Side-chain substitutions in a minibinder against a bifunctional adenosylcobalamin biosynthesis protein

A phenylalanine, the only aromatic residue of the site, lay among methionines and aliphatic side chains on the strands of the target, a bifunctional adenosylcobalamin biosynthesis protein from Pseudomonadota. Variants of a 69-residue minibinder against this surface were each made from, and compared with, the best design so far, termed the incumbent. All structures and outcomes were model predictions, and none was tested by experiment.

Target sequence: MTSSPRQILLALGGARSGKSDYAENAALAMANAGQPHGAPRPLYYLATGQAFDGEMEQRIARHQDRRSAQFQTIEEPLQLAEVIARREAQDVIMIDSIGTWITNHMMAGSALPRVIDDTLDALRLAKGSVVLVSDEIGMGIVPDNAMSREFRDHIGMMNQGVASIANTVAFMVAGLPMIMKSEDQS

Starting binder sequence: MSKALKAYGFGNPDNFPQMSDEEMKALMKDLTEVESKEEHEEMMKEMGVNSDEDMKKLMKALRKYYLKQ

In the starting model, M28, L31 and T32 of binder helix 2 covered that phenylalanine, F171. The binder's V34, in the following loop, met target V173, while K37 and H40 of helix 3 lay against target L176. Helix 4 ran along target strand residues M178 to K181 and reached Q160 and A163 in a target helix.

The Y66L substitution replaced a helix 4 tyrosine that rested on target L12 and M180, hydrogen-bonded to E136 and made a backbone hydrogen bond with Q160. It was predicted to weaken binding. The variant could not be placed reliably on the target, but leucine has neither a ring nor a hydroxyl and presumably could not serve both the nonpolar surface and the glutamate.

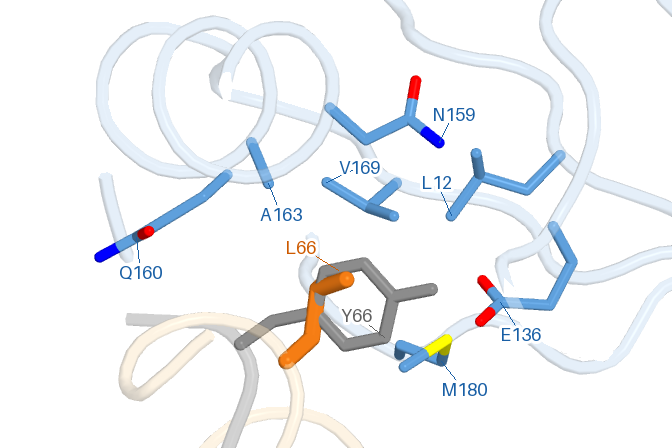
Y66L is shown with target L12, E136, Q160 and M180, the old side chain in gray, the new one in orange and the target's residues in blue. Each close-up shows one of several predicted models, with close polar atoms joined by dashes; the text follows the consensus of the predictions, so the two can differ.

In L31F/Q69Y, the helix 2 leucine that contacted target F171, V173 and M178 was enlarged, and the terminal glutamine, which had a backbone hydrogen bond with target Q160, became tyrosine. The result was a predicted loss, with no dependable binding geometry. Phenylalanine may have crowded the hydrophobic patch, although either substitution could have been responsible.

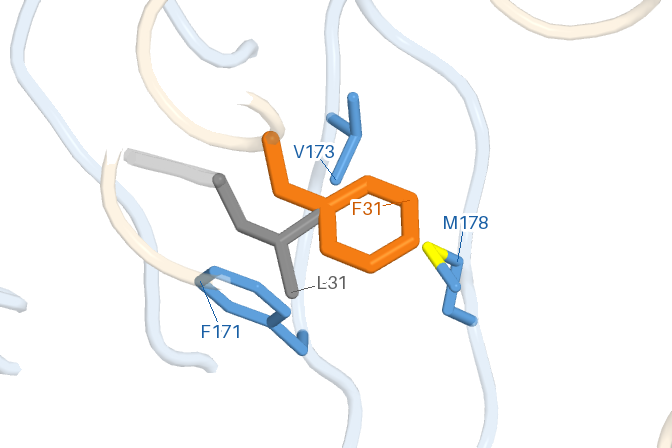
L31F is shown beside target F171, V173 and M178.

M59K introduced a positive charge in helix 4, where methionine lay against target M178, I179 and M180. This variant was predicted to bind worse, and its position on the target was uncertain. A plausible cost was the partial burial of an ammonium group against a largely nonpolar stretch of strand.

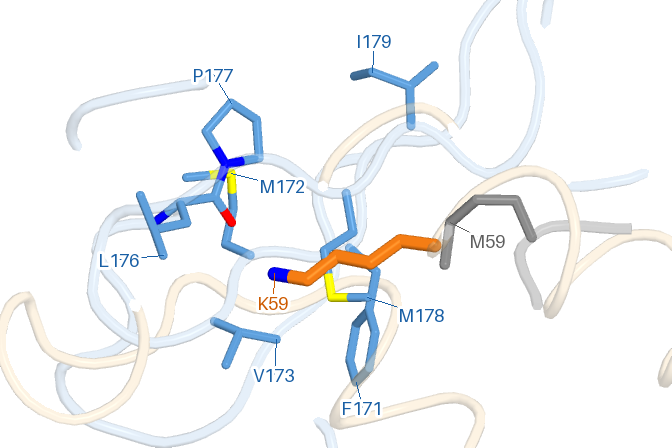
M59K is overlaid on the earlier design's pose near target P177, M178 and I179.

The L58F/Y66F variant enlarged a helix 4 leucine that only grazed target M178 and removed the tyrosine hydroxyl available to target E136. It was predicted to be strongly deleterious and gave no trustworthy model of the complex. Because the ring at position 66 survived, the outcome was consistent with a role for the hydroxyl, but added bulk at position 58 could equally have explained it.

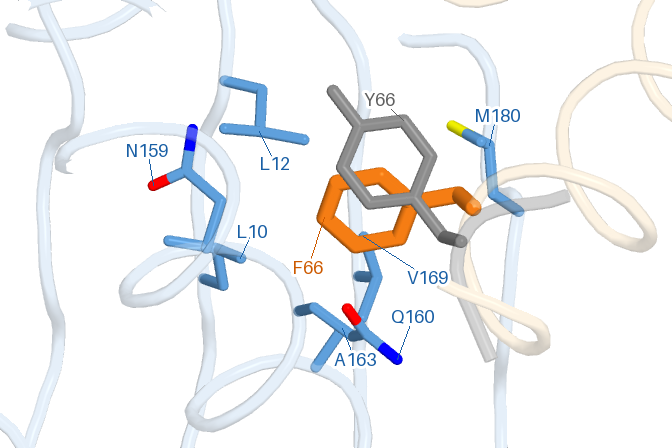
Y66F appears among target L12, Q160, A163 and M180.

S36M lengthened a binder loop residue that made only marginal contact with target A174. A large predicted loss followed. No contacts could be assigned with confidence, though a small polar serine may have suited the loop leading into helix 3 better than a hydrophobic side chain.

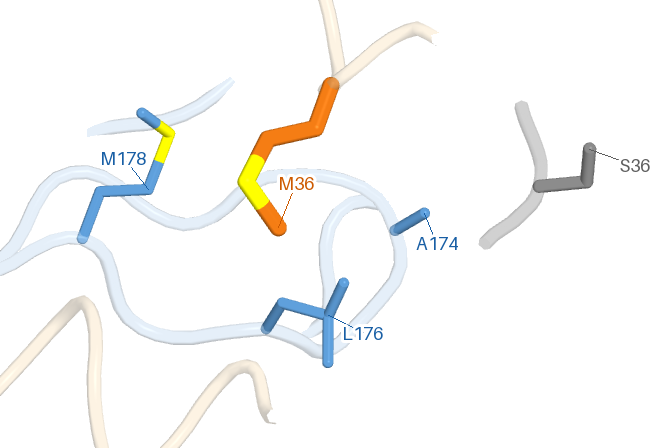
S36M is superimposed on the earlier pose beside target A174, L176 and M178.

E35R/R63Q reversed the charge of a loop residue at the fringe of target A174 and replaced the helix 4 arginine that leaned on target M180 and K181. The pair was predicted to weaken binding greatly. Without a reliable complex, the cause remained unclear, and the two changes in charge could not be separated.

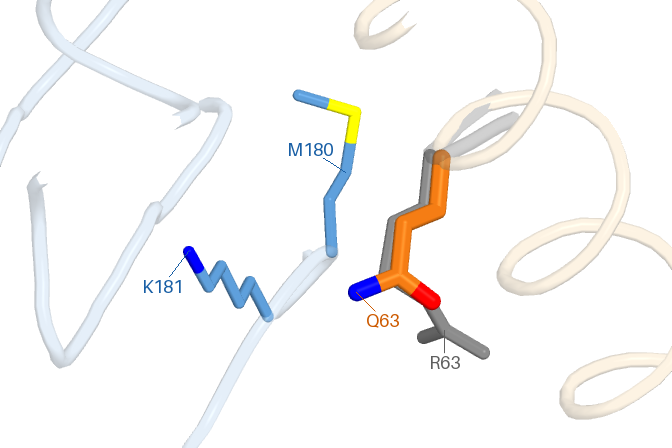
R63Q is laid onto the earlier pose next to target M180 and K181.

In L58Y/Y66L, a tyrosine was introduced where the binder skimmed target M178, and the tyrosine engaging target L12, E136, Q160 and M180 became leucine. The variant was predicted to bind worse, with an unresolved binding mode. Y66L alone had already been unfavorable, so the loss could not be assigned to L58Y.

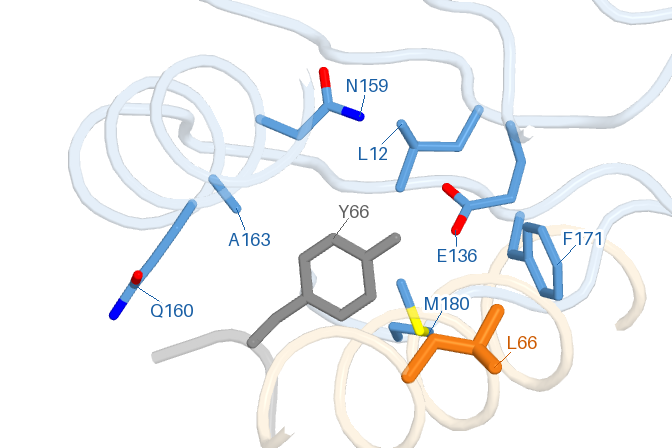
Y66L is overlaid on the earlier pose among target L12, E136, Q160 and M180.

S36F placed an aromatic ring at the loop serine bordering target A174. It was predicted to be deleterious, and the starting design remained the incumbent. The placement of the binder was again uncertain, but the result agreed with S36M in suggesting that this loop accommodated large hydrophobic residues poorly.

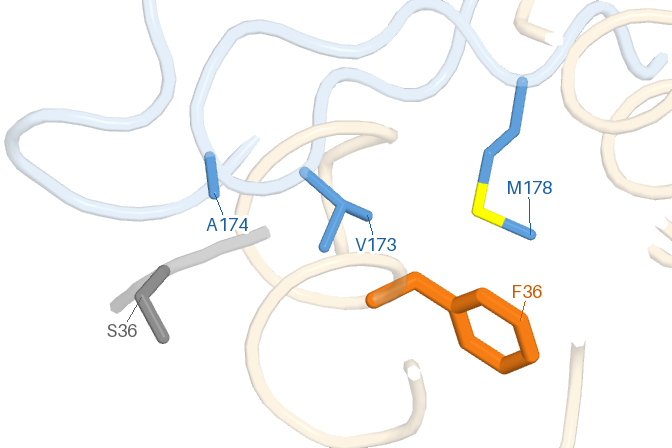
S36F is set on the earlier pose near target V173, A174 and M178.

R63G removed the helix 4 side chain that lay across target M180 and K181. The substitution was predicted to be beneficial, and this variant became the incumbent. Glycine itself scarcely reached M180, but new packing appeared elsewhere, between binder M28 and target M180, binder L58 and target M178, and binder Y66 and target Q160. Although glycine usually costs helix stability, removing a long, positively charged side chain beside K181 may have let the binder settle closer.

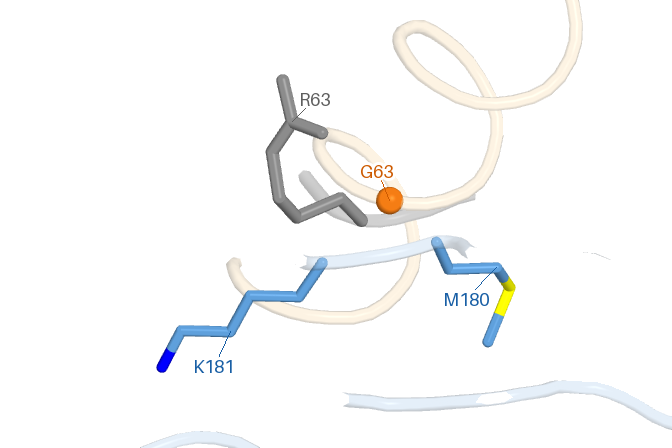
R63G is shown with target M180 and K181.

On the R63G background, K25W replaced a helix 2 lysine that lightly brushed target M139. It was predicted to weaken binding markedly, and no credible arrangement of the complex emerged. The rigid indole may have fitted this edge less readily than a flexible lysine, but there were no contacts to confirm this.

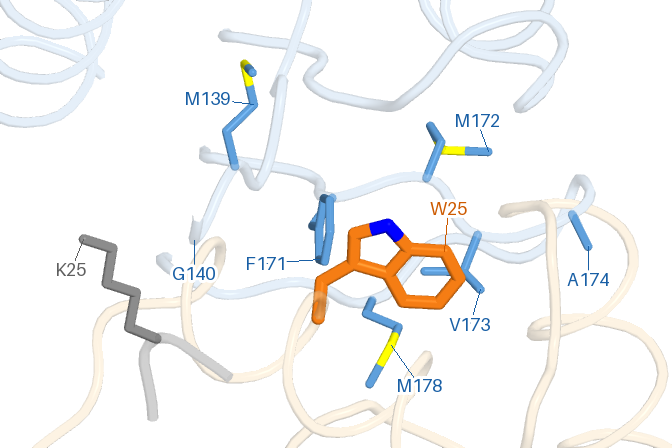
K25W is superimposed on the earlier pose near target M139, G140 and F171.

M59Q put a neutral amide in place of the methionine that, in the incumbent, contacted target M178 and I179. This brought a predicted gain and was carried forward with R63G. Glutamine preserved the packing against both residues and added a hydrogen bond to the backbone of I179. The strand apparently offered a polar partner among its nonpolar side chains, one that glutamine could use and that lysine, on the earlier background, presumably could not.

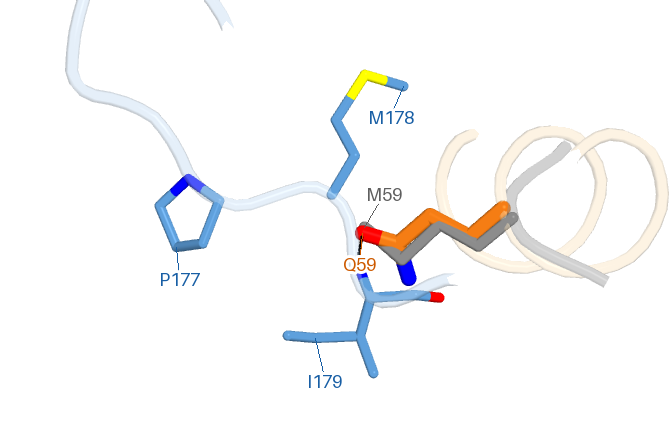
M59Q is shown alongside target P177, M178 and I179.

Q59D/L62M exchanged that hydrogen-bonding glutamine for aspartate and a helix 4 leucine, which touched target M180, for methionine. The variant was predicted to bind better and became the incumbent. D59 retained the packing and the bond to the I179 backbone, while M62 reached target F171 and M178 as well as M180; binder M28 lost a contact with target E136. The wider reach of the flexible methionine offered a likely explanation, but aspartate is also a good acceptor for a backbone amide, and neither substitution was examined alone.

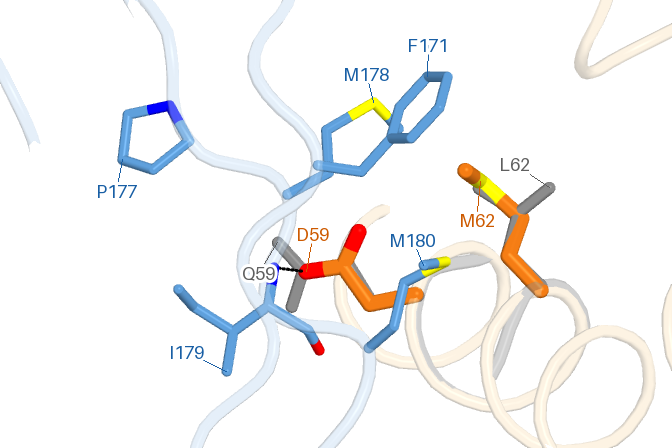
Q59D and L62M are shown with target F171, M178, I179 and M180.

G63W installed the largest side chain where glycine made only glancing contact with target M180. It was predicted to be deleterious. Tryptophan packed against target A163, V169, M180 and K181, yet binder D59 lost its hydrogen bond to I179, and binder M28 and L67 lost their packing on M180 and A163, respectively. The ring probably acted as a wedge, gaining local contacts at the expense of more useful ones nearby.

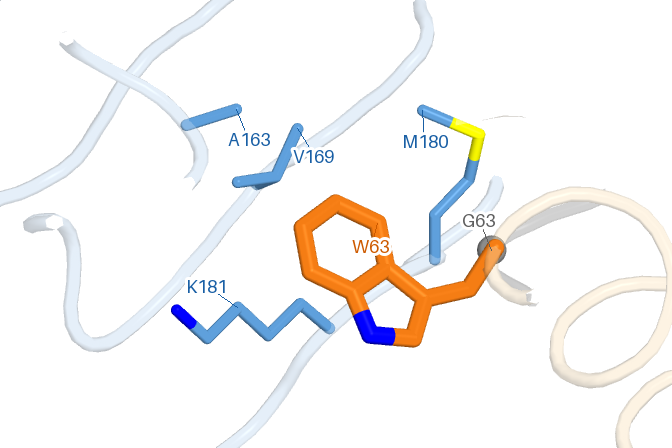
G63W appears beside target A163, V169, M180 and K181.

L58G/Y66L removed the leucine side chain now resting on target M178 and replaced the tyrosine that contacted target L12, Q160, A163 and M180 and bonded to E136. The predicted loss was large, and the binder could not be positioned with confidence. Reduced packing and another glycine in helix 4 may have compounded the known cost of Y66L, although the background had also changed.

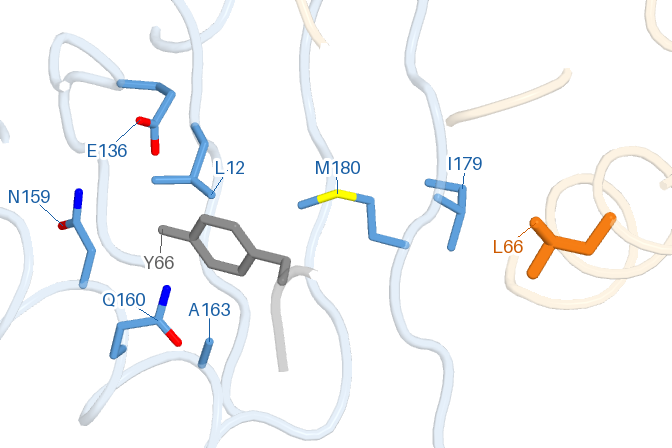
Y66L is laid onto the earlier pose with target L12, E136, Q160, A163 and M180.

In M62V/G63N, the methionine spanning target F171, M178 and M180 was shortened, and the adjacent glycine at the edge of M180 gained an amide side chain. This variant was predicted to bind far worse and lacked a well-defined complex. Valine probably could not match the reach of methionine, and asparagine may have refilled a space better left open, but their contributions were not separable.

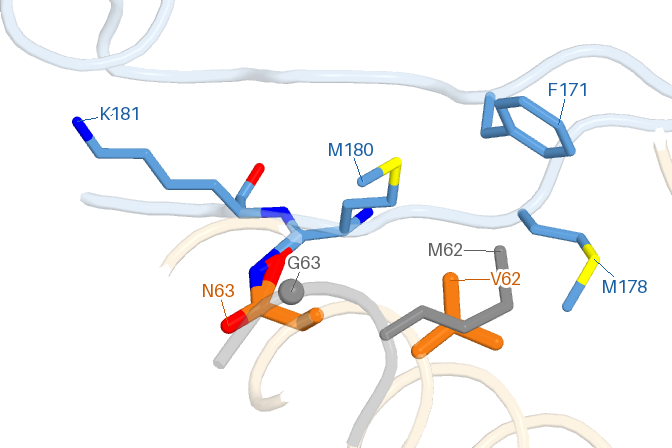
M62V and G63N are shown near target F171, M178, M180 and K181.

E35F/G63L introduced hydrophobic residues at two binder positions with little direct contact, one near target A174 and the other near target M180. The combination was predicted to be strongly deleterious, and its geometry was unreliable. Obstruction by leucine would have fitted the other results at position 63, although loss of the loop glutamate, shared with E35R/R63Q, might also have mattered.

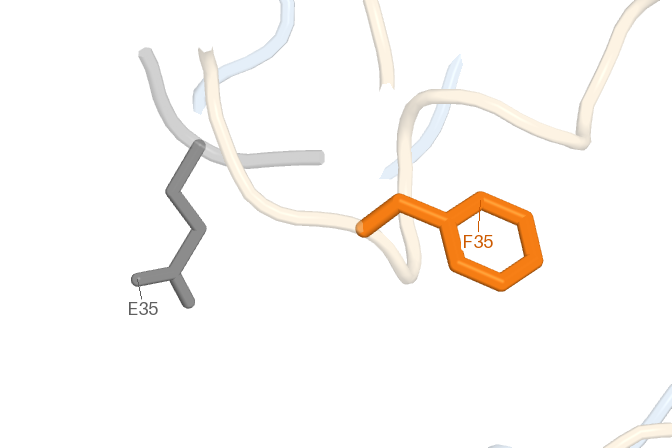
E35F is overlaid on the earlier pose, with no target residue near enough to be drawn.

M55W/D59F placed two aromatic residues in helix 4, replacing a methionine that just reached target M178 and the aspartate bonded to the backbone of target I179. It produced a large predicted loss. W55 remained peripheral, while F59 kept the packing on M178 and I179 without the hydrogen bond. This supported the inferred value of an acceptor at position 59, though a penalty from the tryptophan could not be excluded.

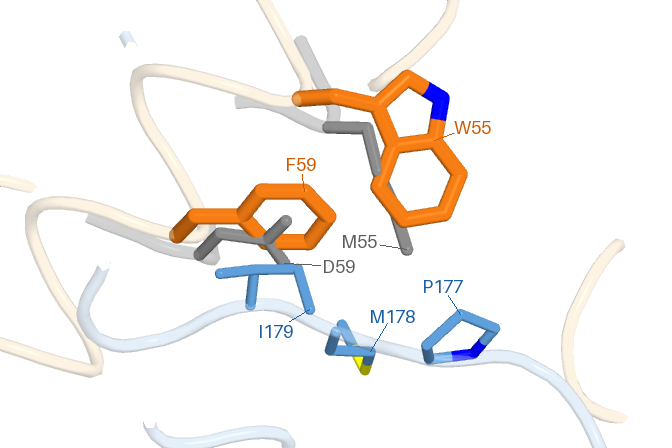
D59F and M55W are shown with target P177, M178 and I179.

L31V shortened the helix 2 leucine seated against target F171, V173 and M178. It was predicted to weaken binding and was not retained. Valine still met F171 and V173 but no longer packed on M178, and binder M28 lost its packing against target M180. The extra length of leucine therefore seemed necessary to span the patch.

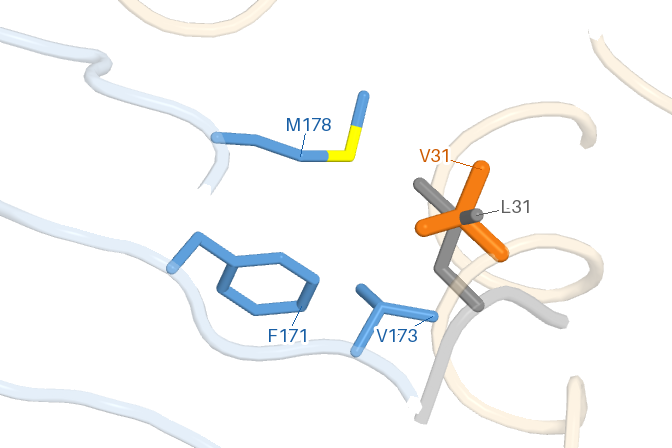
L31V is shown against target F171, V173 and M178.

The best design overall was the incumbent established by Q59D/L62M. It differed from the starting binder by M59D/L62M/R63G, was predicted to bind far better, and had a confidently modelled interface.

Final binder sequence: MSKALKAYGFGNPDNFPQMSDEEMKALMKDLTEVESKEEHEEMMKEMGVNSDEDMKKLDKAMGKYYLKQ

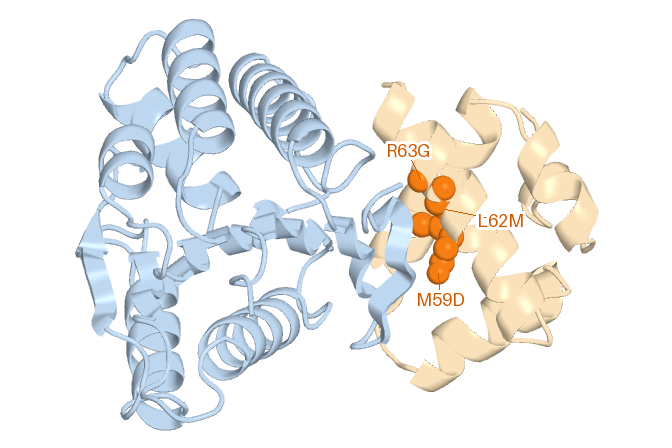
The whole final complex is shown with the target in pale blue, the binder in pale orange and the positions of M59D, L62M and R63G as orange spheres.

Taken together, the predictions favored a binder that covered the target's F171, V173, M178 and M180 with nonpolar side chains of sufficient reach, supplied here by M28, L31, L58 and M62. Leucine was preferred to valine at position 31, whereas the support for L58 and M62 came only from contacts and paired substitutions. Two polar interactions accompanied this packing. Binder position 66 favored tyrosine, which could lie on target L12 and M180 while bonding to E136, and position 59 favored a hydrogen-bond acceptor for the target's I179 backbone, either glutamine or, alongside M62, aspartate. At position 63, glycine was the best residue examined, apparently because it left room for neighboring contacts.

The predictions argued against lysine at binder position 59, leucine at 66, bulk at 63, and large hydrophobic residues at the peripheral positions 25 and 36. More tentatively, they disfavored replacing E35 or placing aromatic residues at 55, 58 and 59. On this largely hydrophobic site, they favored side chains sized to preserve the surrounding packing and hydrogen bonds over those that merely added nonpolar surface.